Researcher: The target is a WXG100 family type VII secretion target from a Planctomycetota bacterium: MGQAIVDPAELRRFAGALRKFSDEVVAQMQMVQRQLAGLSSTWRDQEQQKFAEEFEAQLSTFKRFAESTSEYVPYLIRKAERVEEYLQQR

The starting design is a 94-residue minibinder: DEEEELEEIEEEEEEILQEIIEKLREFIEGLIGLAKRFIEGAARSPDEDAKEAAEKIIKALYDMEFMGIIFIFYLRQFLERRRRRKEEEEDDDD

This is the structural model for those sequences.
Amino acid sequence: MGQAIVDPAELRRFAGALRKFSDEVVAQMQMVQRQLAGLSSTWRDQEQQKFAEEFEAQLSTFKRFAESTSEYVPYLIRKAERVEEYLQQR
Amino acid sequence: DEEEELEEIEEEEEEILQEIIEKLREFIEGLIGLAKRFIEGAARSPDEDAKEAAEKIIKALYDMEFMGIIFIFYLRQFLERRRRRKEEEEDDDD
Repeated sequence: MGQAIVDPAELRRFAGALRKFSDEVVAQMQMVQRQLAGLSSTWRDQEQQKFAEEFEAQLSTFKRFAESTSEYVPYLIRKAERVEEYLQQR
Repeated sequence: DEEEELEEIEEEEEEILQEIIEKLREFIEGLIGLAKRFIEGAARSPDEDAKEAAEKIIKALYDMEFMGIIFIFYLRQFLERRRRRKEEEEDDDD
């Protein structure tokens, strides 16, 4: 009956999976930053500079992705909960 | 009014989930480009200690790519299950 709308429990599970995924990516990116810092003392050509710049741009892109999803998913959960509450009042 | 609100919610959910998929695809494409550029640049370094660090960096880049592909697959399966439930509701009237 009330299955036409996404179930709040399913959205909460999705939010958890997204946070776990985001945390794992951030951890890997921090590992790359540490390894790159160690490498940059022996790798000093123009390609190293380009890679470092592009990597930091990708890190910024991922942080914006994570921020966007951290705003949108709770919003969706609140909307689904409101619909569920309305249906229960009937 | 109530039916219109439900339709708006469904459209918004679909748009947000599709936007998440698209942004993640763009991120993965960026990681692939990074890996290619890094391999090309690091191949020119003669330092053996740098080779070990380079291997770890390459592995981390590929691991992030793999994780992103798996998460996109998860999202597509989530959307597919949602569409199947909606189709089943439409058939229940028969």

Where do they meet?

Modeller: Two binder helices lie along a long, mostly helical face of the target. It offers nonpolar side chains such as F14, F21, V25, L39, F51 and F65, alongside charged ones such as E10, E54 and K79. Every structure here, and every gain, loss or lack of change, is a computed estimate, not a measurement.

Researcher: Take a variant with binder swaps G to H at position 30, L to R at 34, R to I at 44 and S to Y at 45. L34 rests against target F51, E54, F55 and Q58. G30 and R44 only graze the target, and S45 has no lasting contact.

Modeller: The set is predicted to impair binding, and no reliable placement emerges. A charge beside two target phenylalanines is a plausible cost, though the swaps cannot be separated. The starting design remains the incumbent, the best so far.

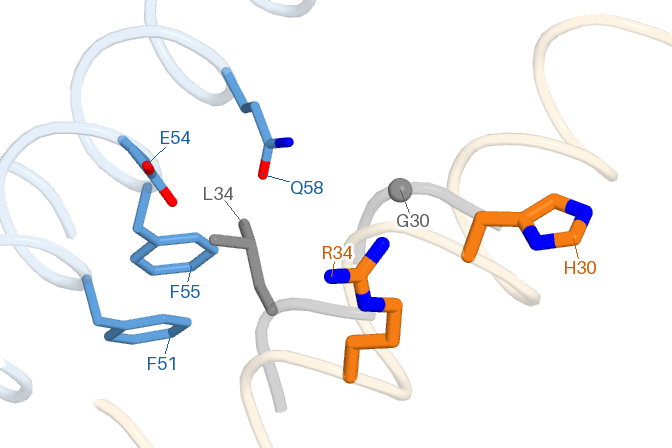
Binder L to R at 34 and G to H at 30 near target F51, E54, F55 and Q58, with old side chains gray, new ones orange and target residues blue. Each close-up shows one of several predicted models, with close polar atoms joined by dashes; the text counts only contacts that most of the models share.

Researcher: What about M to F at position 64? The binder's methionine nestles among target V25, Q28 and M29.

Modeller: That is predicted to impair binding, leaving the complex uncertain. Methionine can bend to fit its neighbours, which a rigid ring may be unable to do.

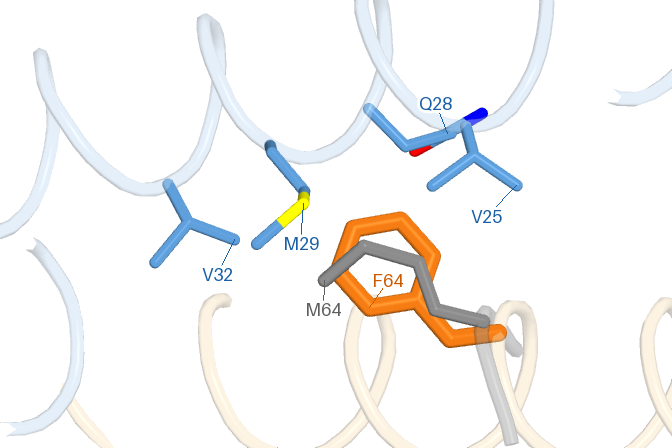
Binder M to F at 64, with target V25, Q28, M29 and V32.

Researcher: And A to N at position 60? This binder alanine just brushes target Q28 and V32.

Modeller: Binding is predicted to be impaired, with no dependable arrangement of the chains. Perhaps a larger, polar side chain lacks room beside the target's valine.

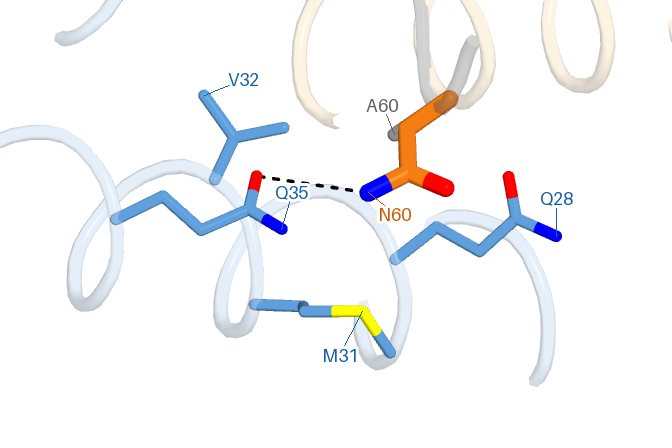
Binder A to N at 60, with target Q28, M31, V32 and Q35.

Researcher: Next come I to W at position 9, L to I at 34, I to Y at 57 and M to N at 67. Binder I9 touches target K79, and L34 the patch around F51. I57 meets target V32, Q35 and L36, while M67 meets F21, E24 and V25.

Modeller: Together they are predicted to impair binding, and the docking is unresolved. Nonpolar contact residues change in size, branching or polarity, and any could be responsible.

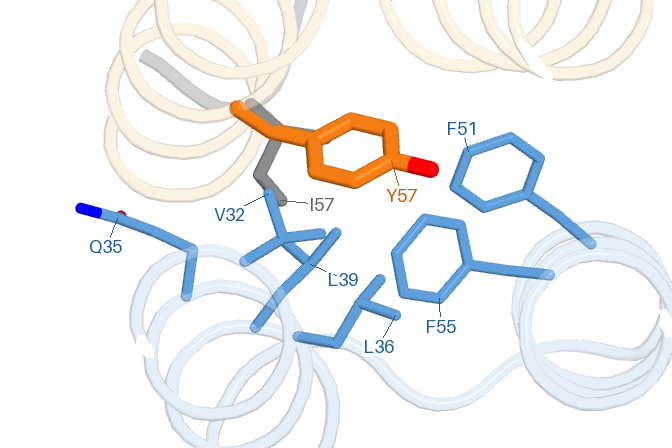
Binder I to Y at 57, with target V32, Q35, L36, L39, F51 and F55.

Researcher: How does L to R at position 6 fare? The binder's leucine lies against target V83.

Modeller: Predicted binding is essentially unchanged, so the incumbent stays. The arginine reaches target I5 instead, its long aliphatic stem perhaps standing in for leucine. Binder R44 gains a salt bridge to target E47, while contacts with target L39 and Q35 lapse.

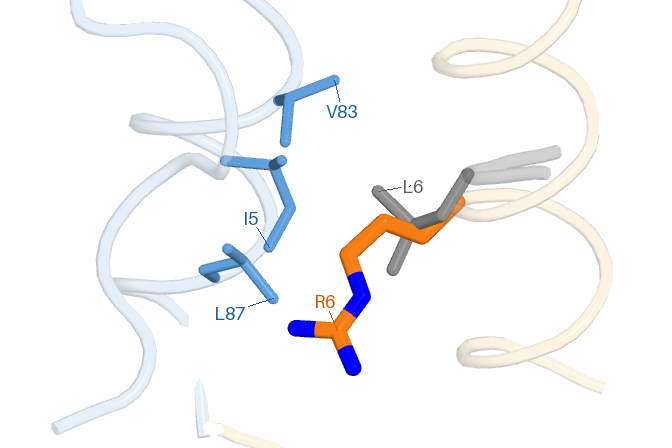
Binder L to R at 6, with target I5, V83 and L87.

Researcher: Consider E to Y at position 10, F to Q at 27, F to L at 38 and R to V at 82. Binder E10 touches target I5. F27 meets target V25, M29 and F62, and F38 meets L39, W43 and F51. Binder R82 has no regular partner.

Modeller: This variant is predicted to impair binding and has no trustworthy bound structure. Removing both rings may leave nonpolar patches poorly covered, but no swap is isolated.

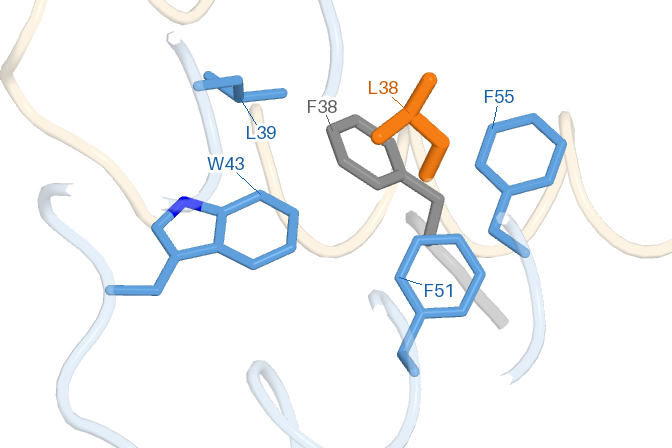
Binder F to L at 38, with target L39, W43, F51 and F55.

Researcher: What of R to K at position 37 with A to K at 54? Binder R37 forms a salt bridge with target E54, and binder A54 makes no consistent contact.

Modeller: The pair is predicted to improve binding greatly and becomes the incumbent. Binder K37 keeps the bridge and adds contact with target K50, while binder K54 reaches target L39. Binder A53 also picks up target Q35, and F71 target F14. Lysine can cover a nonpolar surface with its stem while leaving its charge in water, which may help, though the credit belongs to the pair.

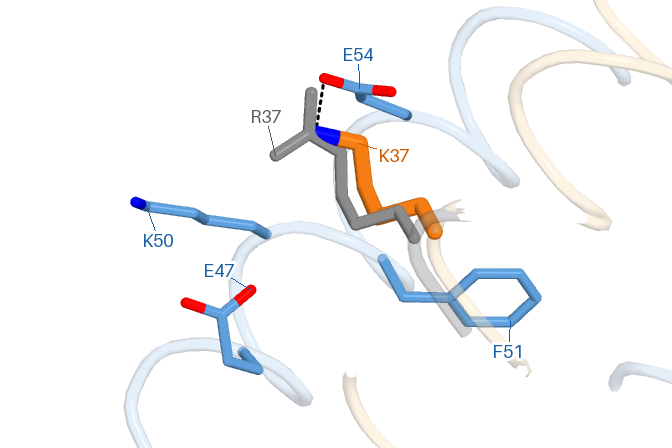
Binder R to K at 37, with target E47, K50, F51 and E54.

Researcher: Then A to K at position 53, where the binder's alanine touches target Q35 and L39?

Modeller: No real change in binding is predicted, and the swap is not kept. The lysine retains those neighbours and adds target G38, while binder E2 loses its hydrogen bond to target Y86. The position seems to have spare room.

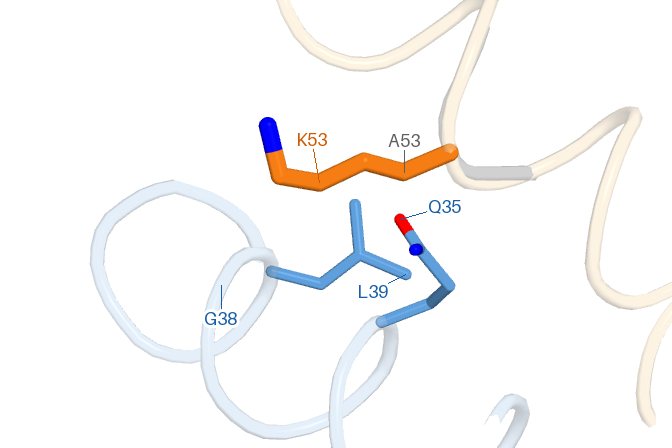
Binder A to K at 53, with target Q35, G38 and L39.

Researcher: Suppose we take L to M at position 34 and I to K at 57. Binder L34 covers target F51, E54, F55 and Q58, and I57 covers V32, Q35 and L36.

Modeller: They are predicted to impair binding severely, with no credible docking. Burying a charge by target V32 and L36 could be costly, but every variant altering 57 also alters 34, so either may matter.

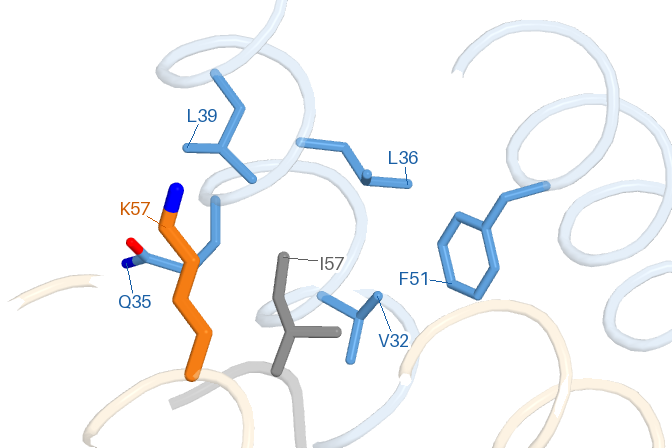
Binder I to K at 57, laid onto the earlier design's pose, with target V32, Q35, L36, L39 and F51.

Researcher: Another variant has K to L at position 37, F to N at 38, D to N at 47 and K to R at 56. Binder K37 bridges to target E54, and F38 contacts target L39, W43 and F51. Binder D47 hydrogen-bonds to target T42, and K56 touches target M31 and Q35.

Modeller: Here binding is predicted to be heavily impaired. Binder L37 cannot form the bridge, N38 keeps only target F51, and N47 merely skims target T42. Binder R56 hydrogen-bonds to target Q35, but that probably cannot offset the lost charge pairing and nonpolar cover.

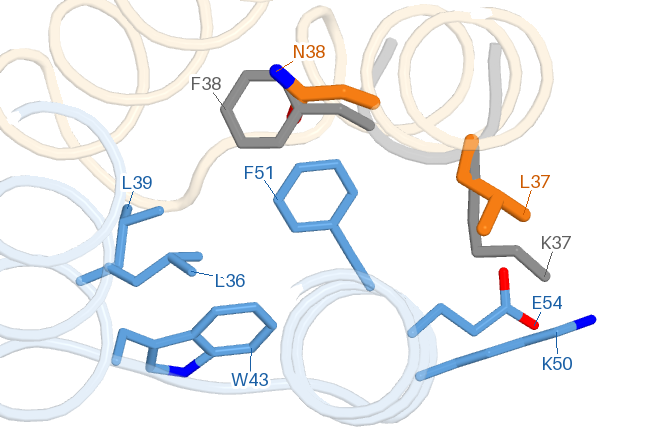
Binder K to L at 37 and F to N at 38, with target L36, L39, W43, K50, F51 and E54.

Researcher: How about M to Y at position 64, again replacing the binder methionine among target V25, Q28 and M29?

Modeller: Tyrosine is predicted to impair binding sharply, and the binder's placement is uncertain. Taken with phenylalanine, this suggests the space suits a flexible chain better than an aromatic ring.

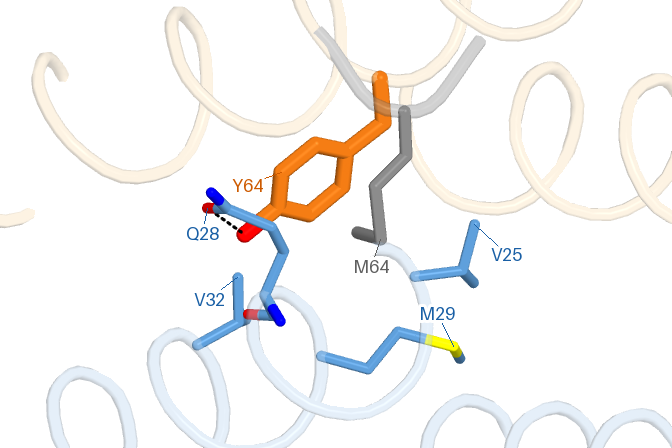
Binder M to Y at 64, with target V25, Q28, M29 and V32.

Researcher: And E to V at position 2? The binder's glutamate touches and hydrogen-bonds to target Y86.

Modeller: This swap is predicted to improve binding and joins the incumbent. Valine gives up the hydrogen bond but stays against the tyrosine, and binder R82 gains a salt bridge to target E10. An exposed hydrogen bond competes with water, so nonpolar contact may be worth more here.

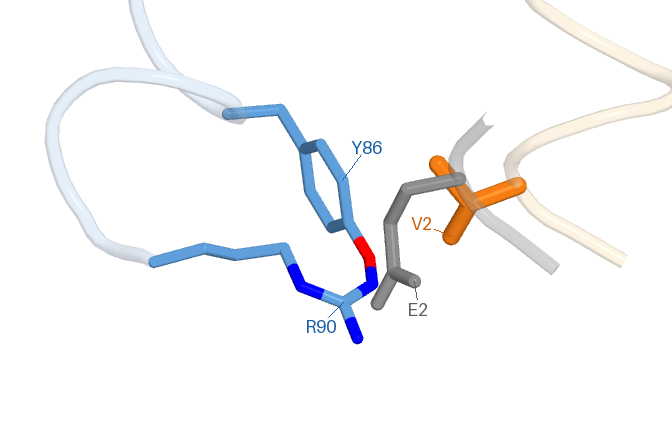
Binder E to V at 2, with target Y86 and R90.

Researcher: Now K to N at position 37, A to W at 50, K to Y at 56 and K to T at 86. Binder K37 pairs with target E54, A50 grazes target L39 and T42, and K56 touches target Q35. Binder K86 has no settled partner.

Modeller: The combination is predicted to impair binding greatly. Binder W50 contacts target L39, T42 and W43, and Y56 adds target M31. However, binder N37 only hydrogen-bonds to target E54, and the links from binder A42 to target W43, D47 to target T42 and R85 to target E10 disappear. The tryptophan may crowd the target's loop, and losing the charge at 37 may also hurt.

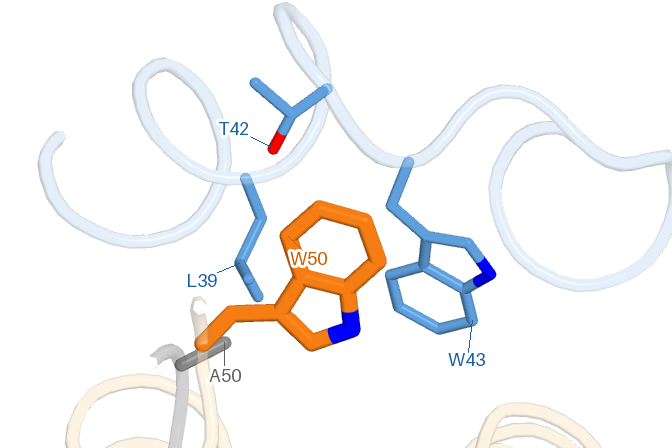
Binder A to W at 50, with target L39, T42 and W43.

Researcher: What happens with L to E at position 6, the binder leucine beside target V83?

Modeller: It is predicted to impair binding badly. The glutamate still touches target V83, but binder R82 loses its bridge to target E10 and its hydrogen bond to the backbone of target I5. Since arginine is tolerated, the trouble may be a shorter, negative side chain beside nonpolar surface in an already acidic stretch of binder.

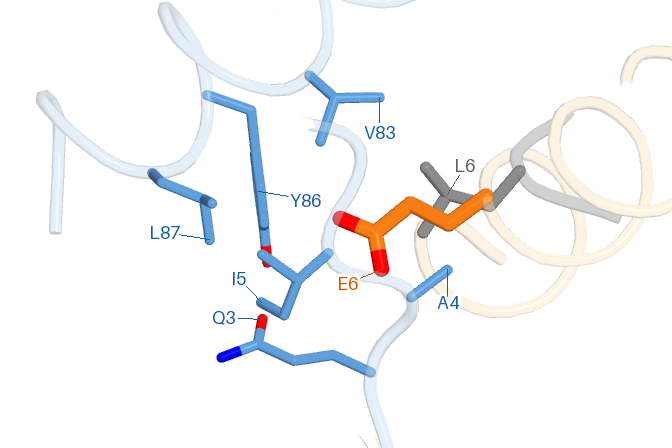
Binder L to E at 6, with target Q3, A4, I5, V83, Y86 and L87.

Researcher: Take E to K at position 13 and A to I at 42. Binder E13 touches target L76, and A42 target W43.

Modeller: These are predicted to impair binding. Binder K13 adds target L11 and F27 gains target Q58, but I42 scarcely reaches target W43, and binder R82 loses the same links. Branched isoleucine may fit poorly by the tryptophan, though the charge reversal could equally matter.

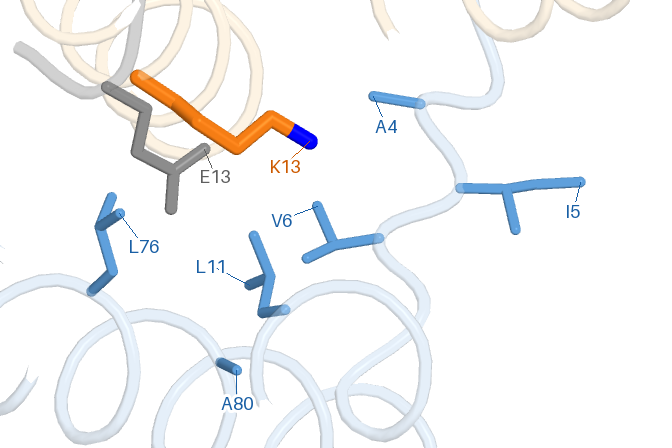
Binder E to K at 13, with target A4, I5, V6, L11, L76 and A80.

Researcher: And E to D at position 12 with F to H at 71? Binder E12 bridges to target K79, and F71 spans target F14, A17, L18 and F21.

Modeller: Binding is predicted to be impaired. Binder D12 has no lasting contact, and H71 retains only target F21. Aspartate is probably too short, and histidine too polar for that patch, but their shares are unknown.

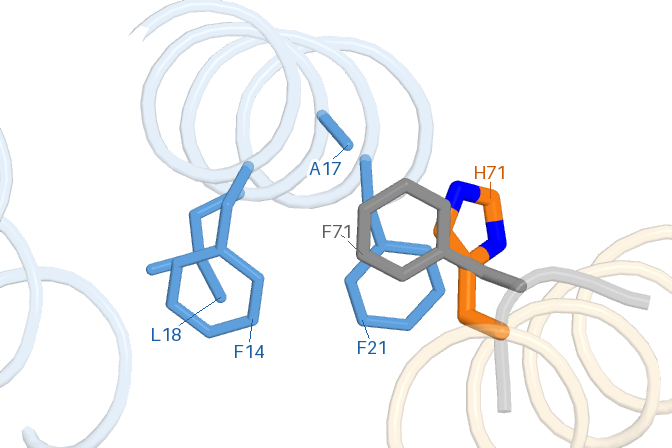
Binder F to H at 71, with target F14, A17, L18 and F21.

Researcher: What about D to E at position 92, a binder residue with no stable contact?

Modeller: Predicted binding holds level, and the incumbent stands. The glutamate finds no partner either, as might be expected for a similar residue away from the interface.

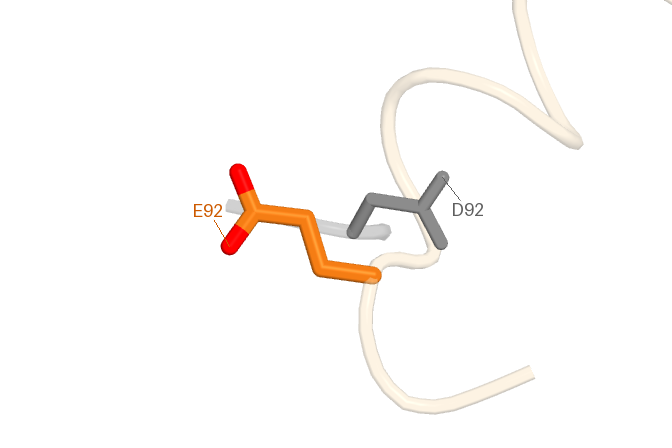
Binder D to E at 92, with no target residue close enough to draw.

Researcher: Consider F to M at position 27, A to K at 53, F to V at 78 and R to K at 81. Binder F27 meets target V25, M29 and F62, A53 brushes target Q35 and L39, and F78 touches target E10. R81 has no regular contact.

Modeller: The set is predicted to improve binding and is carried forward. Binder M27 lies against target F62 and F65, K53 meets target G38 and L39, and V78 and K81 graze target E10. Binder E5 gains a bridge to target R82, while E12 loses its bridge to target K79. Flexible methionine may let the helix settle differently. Lysine at 53 is neutral alone on an earlier incumbent, and the other swaps are not separated.

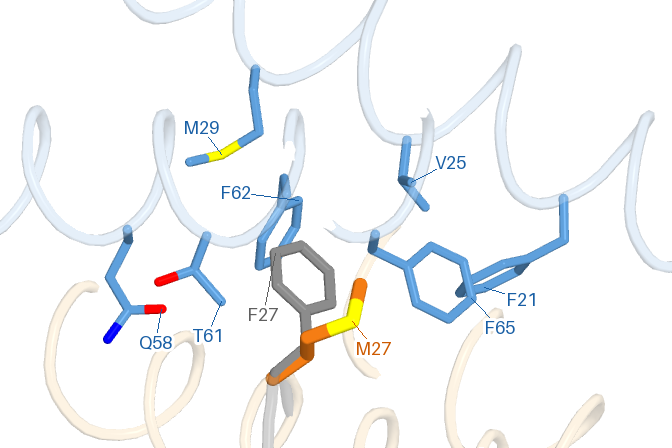
Binder F to M at 27, with target F21, V25, M29, Q58, T61, F62 and F65.

Researcher: Which design is best overall?

Modeller: That one, with a confidently modelled interface and predicted binding far better than the start. It carries V2, M27, K37, K53, K54, V78 and K81: DVEEELEEIEEEEEEILQEIIEKLREMIEGLIGLAKKFIEGAARSPDEDAKEKKEKIIKALYDMEFMGIIFIFYLRQVLEKRRRRKEEEEDDDD

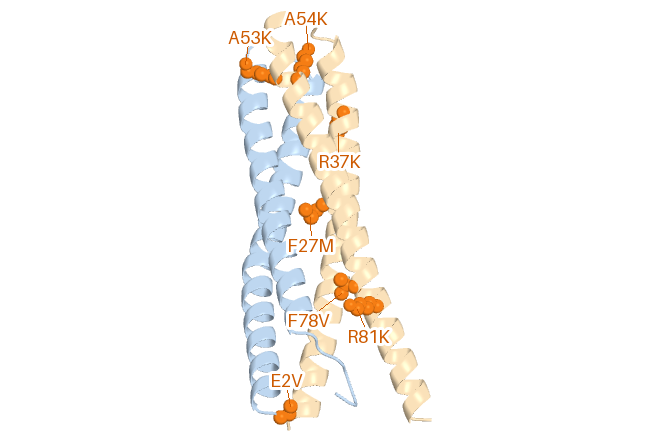
The whole final complex, with the target pale blue, the binder pale orange and side chains that differ from the start as orange spheres.

Researcher: So what does this target want from a binder?

Modeller: The predictions favor a nonpolar core with charges along its edges. Single swaps support flexible methionine at binder 64, a small residue at 60, and valine at 2 against target Y86. Combined swaps suggest, less firmly, keeping binder L34 by target F51 and F55, F38 by target L39 and W43, I57 by target V32 and L36, and F71 by target L18 and F21. They also favor methionine at 27, a positive side chain at 37 facing target E54, and lysine at 54 over target L39.

The predictions argue against rings at binder 64, asparagine at 60 and glutamate at 6, and more tentatively against polar residues in the core or extra bulk near the target's T42 and W43 loop.